The starting design was a nanobody (VHH) directed at a KTSC domain-containing protein from the Rhizobium/Agrobacterium group. It had no well-defined position on the target. All structures and outcomes described here are computational predictions, and none was tested experimentally.

Target sequence: MTEFALQLNGIWKTDLKSRVVRSVYYDEKSHLLAVELRHGKIRLYSEAPKDMVLALANHRAPGLFYELAPEGTFGKPLSRLRPKGASFLRRMKPLRGQRGILVSAAGVSG

Starting nanobody: EVQLVESGGGVVQPGGSLRLSCVASRIISRLYYMAWYRQTPGNQRDWLATIYLSGSTNYADSVKGRFTVSRDNAKNTVYLQMNSLRPEDTALYYCRDYTYFYWGQGTLVTVSS

This is the structural model for those sequences.
Amino acid sequence: MTEFALQLNGIWKTDLKSRVVRSVYYDEKSHLLAVELRHGKIRLYSEAPKDMVLALANHRAPGLFYELAPEGTFGKPLSRLRPKGASFLRRMKPLRGQRGILVSAAGVSG
Amino acid sequence: EVQLVESGGGVVQPGGSLRLSCVASRIISRLYYMAWYRQTPGNQRDWLATIYLSGSTNYADSVKGRFTVSRDNAKNTVYLQMNSLRPEDTALYYCRDYTYFYWGQGTLVTVSS
């Protein structure tokens, strides 16, 4: 089983080598996901599957994965105007300036 | 080189069922993330369902409750069980991997009386 590294307030962060996606932030307990794009925009998702987040974080081409994945792959879009969205943004804000922790592709069994 | 092979398509009456298979080559050593799509003439391919390595699934609203995706990792195979088929389900069905984004060649499903 793969464990996400805890960084701050129960949020896991990883930085990606991508022309599209700068960083991914994930709360494993609440299944909340934030995708920080290279130009600074943040897209929020609820009900984000952990297996998908691990796949994105360890993907050979994470920007391509993010752009090509079908609707619903990352969970349900979550508005920053909703309480969960606003709260998650506040919780992740201190991590934006910090180096993300790379998570191995553990749980690879098959 | 062929990386994904769909099969199981055919002709079936409305209300019938079919089970499609997608076998991945050994070059794709694991089916981490796979999806099913379908295409009618003159249209883009429509996403239907996704299955993750864990067995977690996600479905398009148009097929939720009628279609079920499953996997057999030992056979490097993903399945699409299609029930309660309707004429509008007639299409060429494709699988796609999300590691290398390969498409299969498609398998034709025809639903007609």
């Amino acid at each position: 089983m793969t464990e996400f590294a805890l960084q701050l307030n129960g949020i896991w962060k990883t930085d990606l080598k991508s022309r599209v996606v700068r960083s991914v932030y994930y709360d494993e307990k609440s299944h909340l996901l934030a995708v920080e794009l290279r130009h600074g925009k943040i897209r929020l998702y609820s009900e984000a599957p952990k297996d998908m987040v691990l796949a994105l974080a360890n993907h050979r081409a994470p920007g391509l994965f993010y752009e090509l994945a079908p609707e619903g792959t990352f969970g349900k879009p979550l508005s920053r105007l909703r309480p969960k969205g606003a709260s998650f943004l506040r919780r992740m804000k201190p991590l934006r300036g910090q180096r993300g922790i790379l998570v191995s592709a553990a749980g690879v069994s098959g | 080189e062929v990386q994904l092979v769909e099969s199981g398509g055919g002709v079936v009456q409305p209300g019938g069922s079919l089970r499609l298979s997608c076998v991945a080559s050994r070059i794709i050593s694991r089916l981490y993330y796979m999806a099913w799509y379908r295409q009618t003439p003159g249209n883009q391919r429509d996403w239907l369902a996704t299955i993750y390595l864990s067995g977690s699934t996600n479905y398009a609203d148009s097929v939720k409750g009628r279609f079920t995706v499953s996997r057999d990792n030992a056979k490097n195979t993903v399945y699409l069980q299609m029930n309660s088929l309707r004429p509008e389900d007639t299409a060429l069905y494709y699988c796609r991997d999300y590691t290398y984004f390969y498409w299969g060649q498609g398998t034709l499903v025809t639903v007609s009386s």

Residues are numbered sequentially along each chain, not by an antibody scheme. Each variant was made from, and compared with, the best design up to that point, termed the reference.

## Variant 1: Y52Q, S54Y

Y52Q and S54Y altered two CDR2 residues with no assignable contacts. The variant was a poorer predicted binder and was dropped. Its placement was also uncertain, leaving no structural explanation.

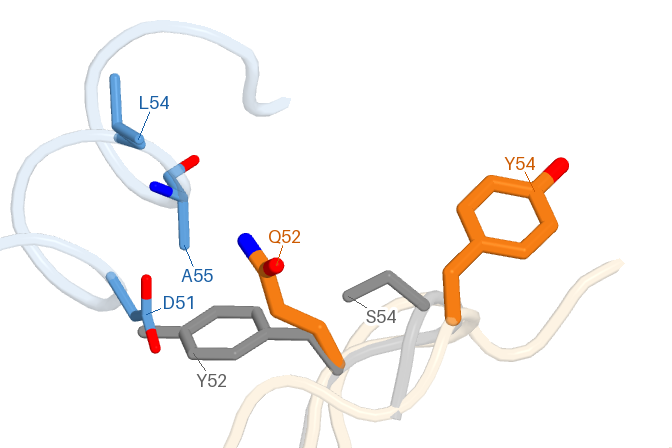
Y52Q and S54Y near target Asp51, Leu54 and Ala55, with the old binder overlaid on the new pose (old side chains gray, new ones orange, target residues blue). Throughout, dashed lines are the polar contacts of just the one model drawn; the text goes by what most predictions agree on, which may be fewer bonds.

## Variant 2: R30L, Y32H

In CDR1, where contacts were likewise undefined, R30L removed a positive charge and Y32H introduced a smaller ring. Predicted affinity was essentially unchanged. The nanobody still lacked a reliable pose, and the starting design remained the reference.

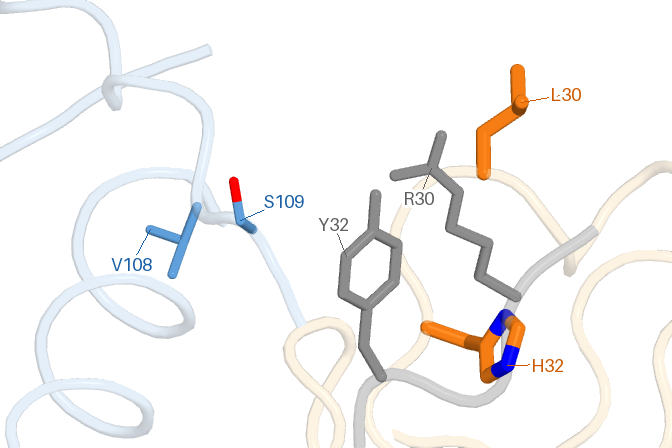
R30L and Y32H with target Val108 and Ser109.

## Variant 3: Y52F, S54Y

Y52F removed a hydroxyl and S54Y added an aromatic ring, at positions without established partners. The predicted effect was positive, and this variant became the reference.

A defined pose emerged. Binder Phe52 lay against target Met52 and Ala55, while binder Tyr54 touched target Asp51 and Val108 and made a backbone hydrogen bond to the aspartate. Since variant 1 shared S54Y, phenylalanine outperformed glutamine at position 52, probably because its nonpolar ring suited this helical patch.

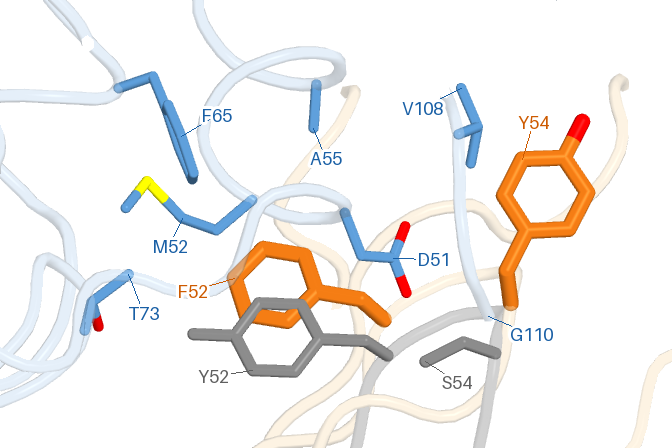
Y52F and S54Y among target Asp51, Met52, Ala55 and Val108.

## Variant 4: L53I, Y98R

L53I changed a CDR2 leucine that grazed target Asp51. Y98R replaced a CDR3 tyrosine that rested on target Phe65, Ala69 and Pro70 and bonded through its backbone to His59. Together they were predicted to destabilize the complex and were discarded. The pose became uncertain, possibly because a charged arginine matched that hydrophobic surface poorly.

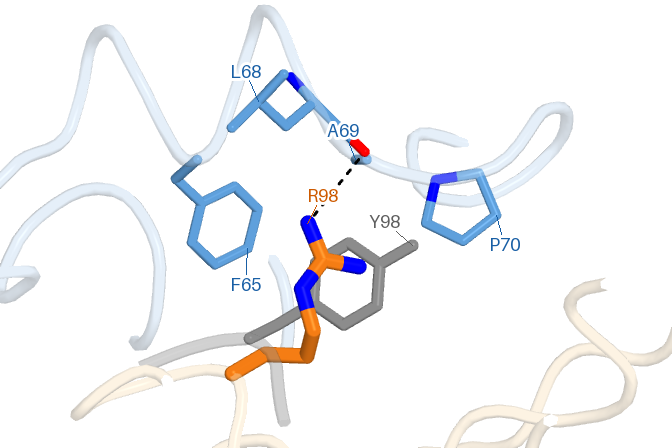
Y98R beside target Phe65, Leu68, Ala69 and Pro70.

## Variant 5: F101L

F101L replaced the CDR3 ring that contacted target His59, Leu64, Phe65 and Leu68. This mutation was expected to reduce affinity, so the reference stood. The nanobody could no longer be placed reliably. Leucine is also hydrophobic, which suggests that the site needed the size or flat face of phenylalanine.

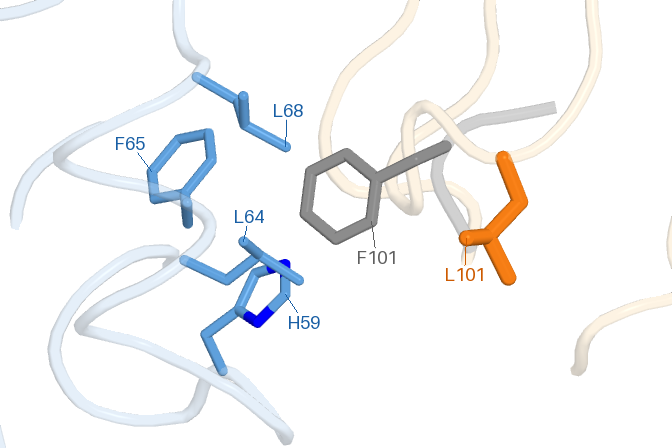
F101L overlaid on the earlier design's pose, with target His59, Leu64, Phe65 and Leu68.

## Variant 6: Y54S, N58Y

Y54S removed the ring next to target Asp51 and Val108, and N58Y replaced a CDR2 asparagine hydrogen-bonded to the backbone of target Gly72. The predicted effect was negative, and neither was kept. No clear pose remained, so lost packing at the first position could not be distinguished from added bulk at the second.

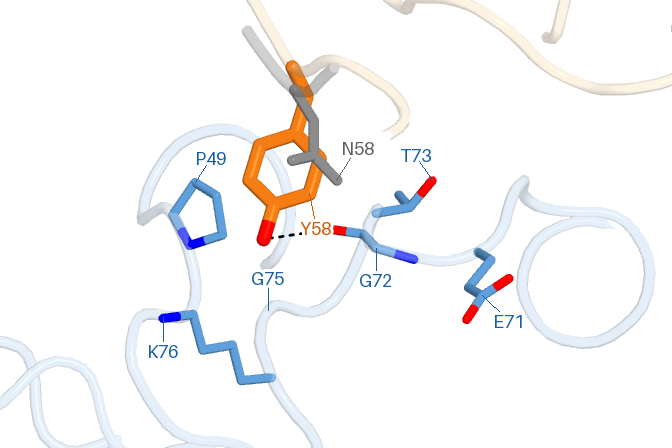
N58Y with target Pro49, Gly72, Thr73 and Gly75.

## Variant 7: Y33N, F52Y

Y33N replaced a CDR1 tyrosine that touched target Ala55 and His59 and bonded to the Ala55 backbone. F52Y restored the hydroxyl on the ring facing target Met52 and Ala55. The result was a much poorer predicted binder and was set aside. Its placement was unreliable, perhaps because both mutations added polarity around a largely nonpolar patch.

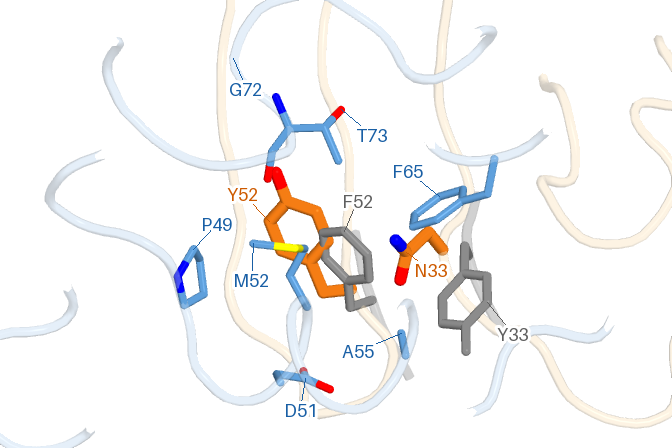
Y33N and F52Y overlaid on the earlier design's pose, with target Met52, Ala55, Phe65 and Thr73.

## Variant 8: Y98S

Y98S removed the CDR3 ring covering target Phe65, Ala69 and Pro70. It was predicted to destabilize the complex and was not retained. The defined pose was lost. Serine could in principle keep the backbone bond to target His59, so missing hydrophobic contact was the likelier cause.

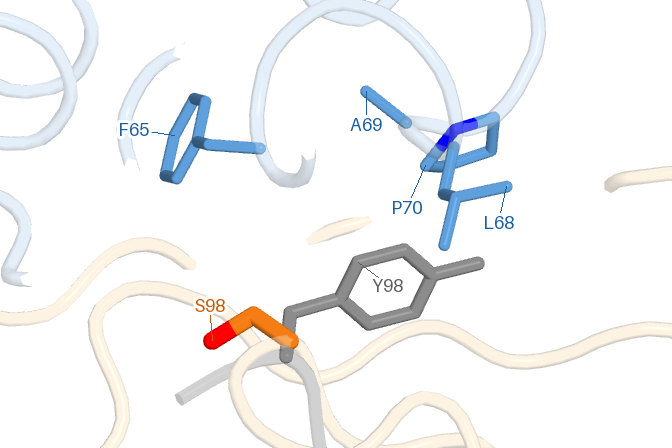
Y98S next to target Phe65, Leu68, Ala69 and Pro70.

## Variant 9: N58R, Y98L

N58R replaced the asparagine bonded to target Gly72, and Y98L the tyrosine on target Phe65, Ala69 and Pro70. The pair was expected to enhance affinity greatly and was carried forward.

Binder Arg58 kept the bond to target Gly72, formed a salt bridge with Glu47 and lay along Pro49, Thr73 and Gly75. Binder Leu98 retained the backbone bond to target His59 and contact with Phe65 and Pro70. Framework Tyr37 and Trp47 reached target Pro70 and Gly72, respectively, and binder Thr50 hydrogen-bonded to target Thr73. The charge pairing and a closer fit around the smaller leucine may both have contributed.

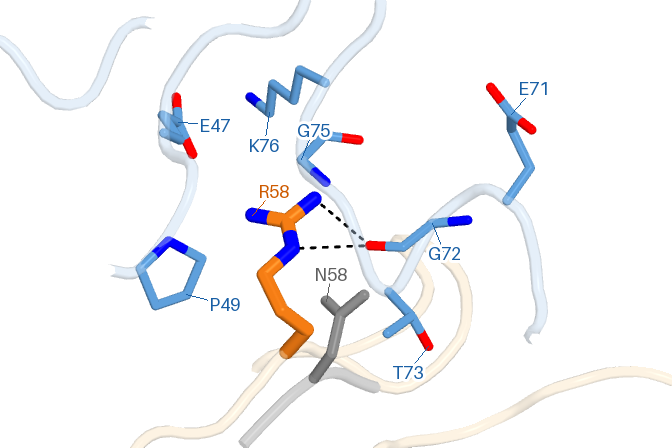
N58R with target Glu47, Pro49, Gly72, Thr73 and Gly75.

## Variant 10: Y33F, T99S

Y33F took the hydroxyl from a ring touching target Ala55 and His59, while T99S took a methyl from the CDR3 residue against target Arg60. Predicted affinity fell, leaving the reference in place.

Binder Phe33 kept both partners, but Ser99 only brushed target His59 and Arg60. Binder Thr50 lost target Thr73, and the salt bridge to target Glu47 disappeared, suggesting that these small changes shifted the wider interface.

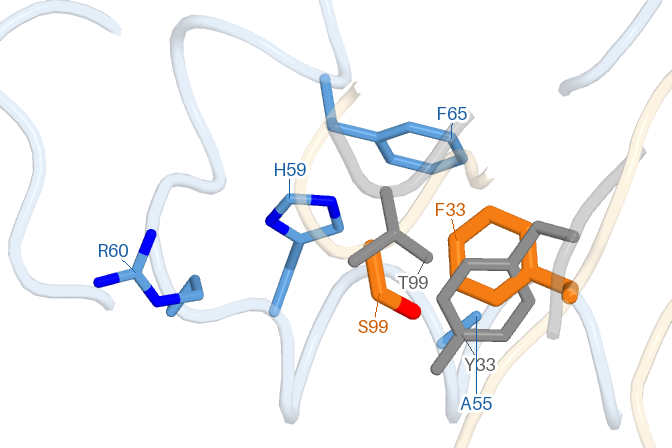
Y33F and T99S near target Ala55, His59, Arg60 and Phe65.

## Variant 11: Y54W, Y100W

Y54W and Y100W enlarged the rings lying against target Asp51 and Arg60, respectively. This variant was a poorer predicted binder and was dropped. Each tryptophan kept its partner, but the backbone bond from binder position 54 to target Asp51 was lost. The extra bulk apparently offered nothing in compensation.

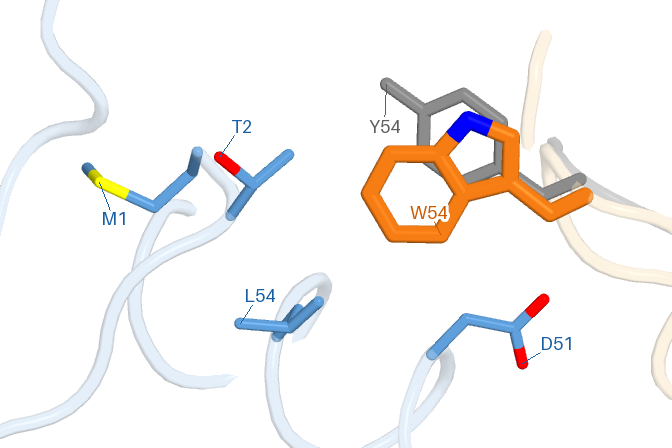
Y54W with target Met1, Thr2, Asp51 and Leu54.

## Variant 12: F52Y, R58N

F52Y modified the ring contacting target Asp51, Met52, Ala55 and Thr73, and R58N removed the arginine paired with target Glu47. The predicted effect was strongly negative, and both were discarded.

Binder Tyr52 bonded to the backbone of target Thr73 but left Ala55. Binder Asn58 held only the bond to target Gly72. Binder Thr50 and Ser56 also lost contact with target Thr73 and Pro49, respectively. One new hydrogen bond probably could not offset the missing salt bridge and packing.

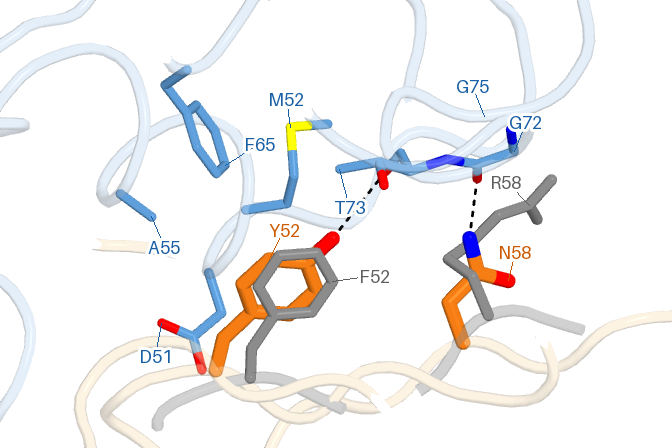
F52Y and R58N among target Asp51, Met52, Ala55, Gly72 and Thr73.

## Variant 13: F52M, L98N

F52M replaced the ring over target Met52 and its neighbors, and L98N replaced the leucine on target Phe65 and Pro70. These mutations were predicted to destabilize the complex severely and were not kept. No dependable pose was found. A flexible chain in place of a ring, or a polar amide on a hydrophobic patch, could have been responsible.

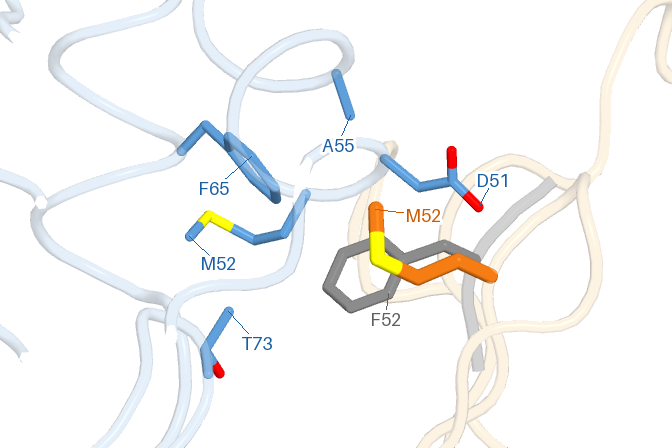
F52M beside target Asp51, Met52, Ala55, Phe65 and Thr73.

## Variant 14: Y33V

Y33V substituted a small, branched side chain for the tyrosine against target Ala55 and His59. It yielded a better predicted binder, which became the reference.

Binder Val33 now touched target Phe65, and binder Tyr32 met target Ala55 and Asn58. The framework contacts with target Pro70 and Gly72 were lost, as was the bond from binder Thr50 to target Thr73. A compact nonpolar residue may have fitted the hydrophobic surface well enough to outweigh these losses.

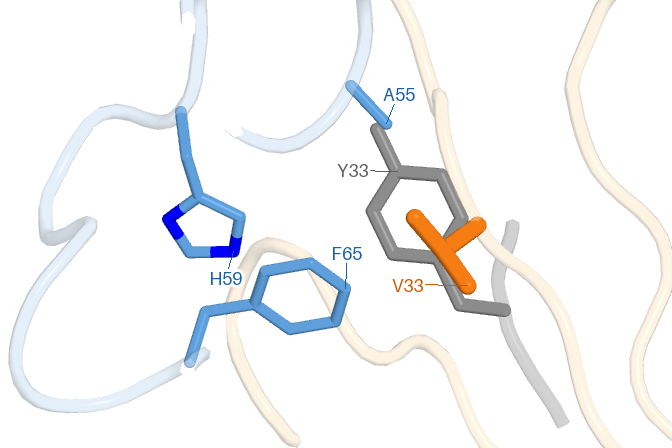
Y33V with target Ala55, His59 and Phe65.

## Variant 15: Y32A, T99D

Y32A removed the ring on target Ala55 and Asn58, and T99D placed a negative charge where threonine had touched target Arg60. The combination was predicted to stabilize the complex and was adopted.

Binder Ala32 had no consistent partner, while Asp99 made a backbone hydrogen bond to target Arg60. Binder Tyr37, Trp47 and Thr50 recovered their interactions, although Phe52 lost target Ala55 and Leu98 lost target Pro70. Reduced CDR1 bulk may have let the framework settle back. Attraction between aspartate and arginine was also plausible, though no salt bridge appeared there.

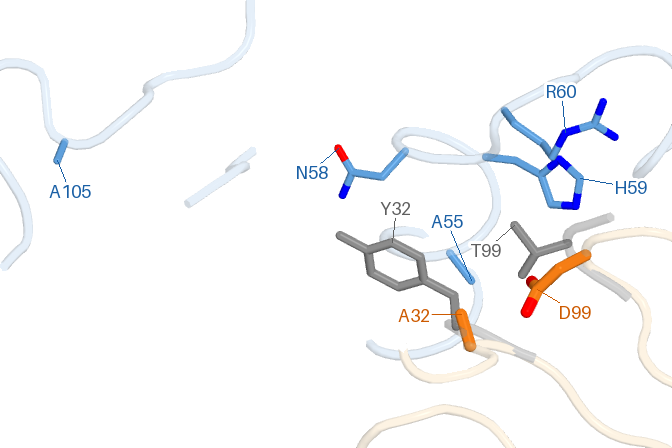
Y32A and T99D near target Ala55, Asn58, His59 and Arg60.

## Variant 16: R58Y, D99Y

R58Y and D99Y replaced the charged residues engaging target Glu47 and Arg60, respectively. They were expected to reduce affinity sharply, and the reference was retained.

Binder Tyr58 touched target Pro49, Gly72 and Thr73 but made neither the salt bridge nor the arginine's hydrogen bonds. Binder Tyr99 packed against and bonded to target His59 and Arg60. Those gains were probably outweighed by the losses at position 58 and at binder Tyr37, Trp47 and Thr50.

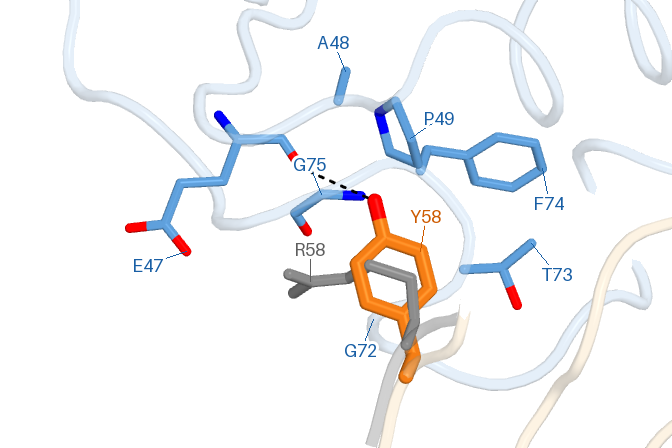
R58Y with target Glu47, Pro49, Gly72, Thr73 and Gly75.

## Variant 17: Y54S, L98Y

Y54S removed the ring against target Asp51, and L98Y enlarged the residue on target Phe65. The variant was a far poorer predicted binder and was set aside.

Binder Ser54 and Ser56 hydrogen-bonded to target Asp51, and binder Tyr98 extended to target Ala69 and Pro70. However, binder Tyr37, Trp47 and Thr50 lost interactions that had first appeared alongside Leu98. The larger ring may have held that face away from the target, although its effect was not isolated.

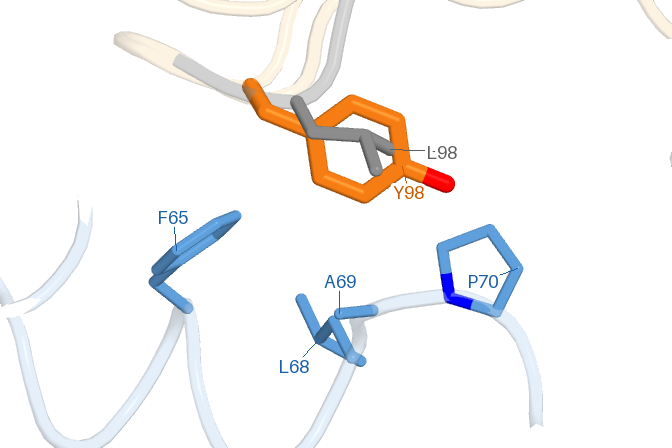
L98Y beside target Phe65, Leu68, Ala69 and Pro70.

## Variant 18: S56G, F101Y

S56G removed a CDR2 side chain touching target Pro49 and Asp51, and F101Y added a hydroxyl to the ring among target His59, Leu64, Phe65 and Leu68. The predicted effect was negative, and neither was kept.

Binder Gly56 retained only its backbone bond to target Asp51, and binder Tyr101 lost target His59 and Phe65. Although binder Phe52 regained target Ala55, reduced packing at either mutated site could explain the decline.

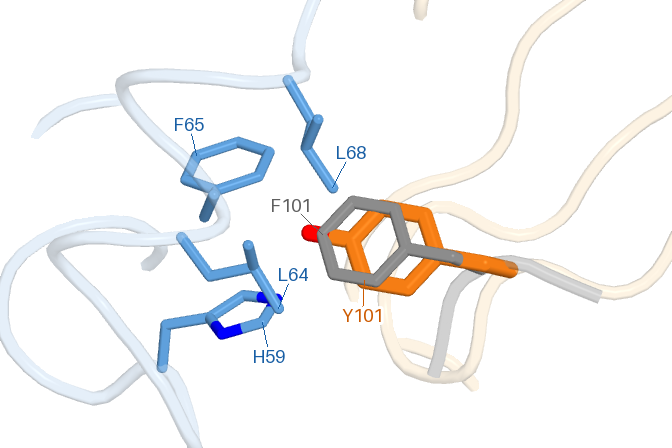
F101Y with target His59, Leu64, Phe65 and Leu68.

## Final design

Variant 15 was the best overall, carrying Y32A, Y33V, Y52F, S54Y, N58R, Y98L and T99D. It was a far better predicted binder than the starting design, with a confidently modelled interface.

Final sequence: EVQLVESGGGVVQPGGSLRLSCVASRIISRLAVMAWYRQTPGNQRDWLATIFLYGSTRYADSVKGRFTVSRDNAKNTVYLQMNSLRPEDTALYYCRDLDYFYWGQGTLVTVSS

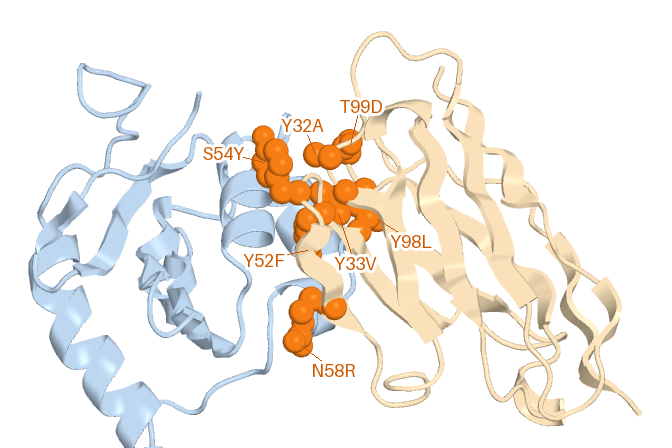
The final complex, with the target pale blue, the binder pale orange and side chains that differ from the start as orange spheres.

## What the target favors

The predictions favored nonpolar side chains of suitable size against the target's helices. Binder Phe101 covered target His59, Leu64, Phe65 and Leu68, binder Val33 and Leu98 converged on target Phe65, and binder Phe52 lay on target Met52. Single mutations supported phenylalanine over leucine at 101, valine over tyrosine at 33 and tyrosine over serine at 98. The other preferences rested on paired mutations and were less certain.

Around this core, the favored design used polar interactions. Binder Arg58 paired with target Glu47 and bonded to the backbone of Gly72 and Gly75. The backbone of binder residues 54 to 56 held target Asp51, and that of residues 98 and 99 held target His59 and Arg60. Binder Tyr100 lay against target Arg60, while binder Tyr37, Trp47 and Thr50 engaged the target stretch from Pro70 to Thr73.

The predictions argued against polar or charged residues at binder position 98, replacement of Phe52, Arg58 or Phe101, and tryptophans at 54 and 100 together. Added bulk was no dependable route to higher predicted affinity, and the best design had smaller side chains than the start at positions 32, 33 and 98.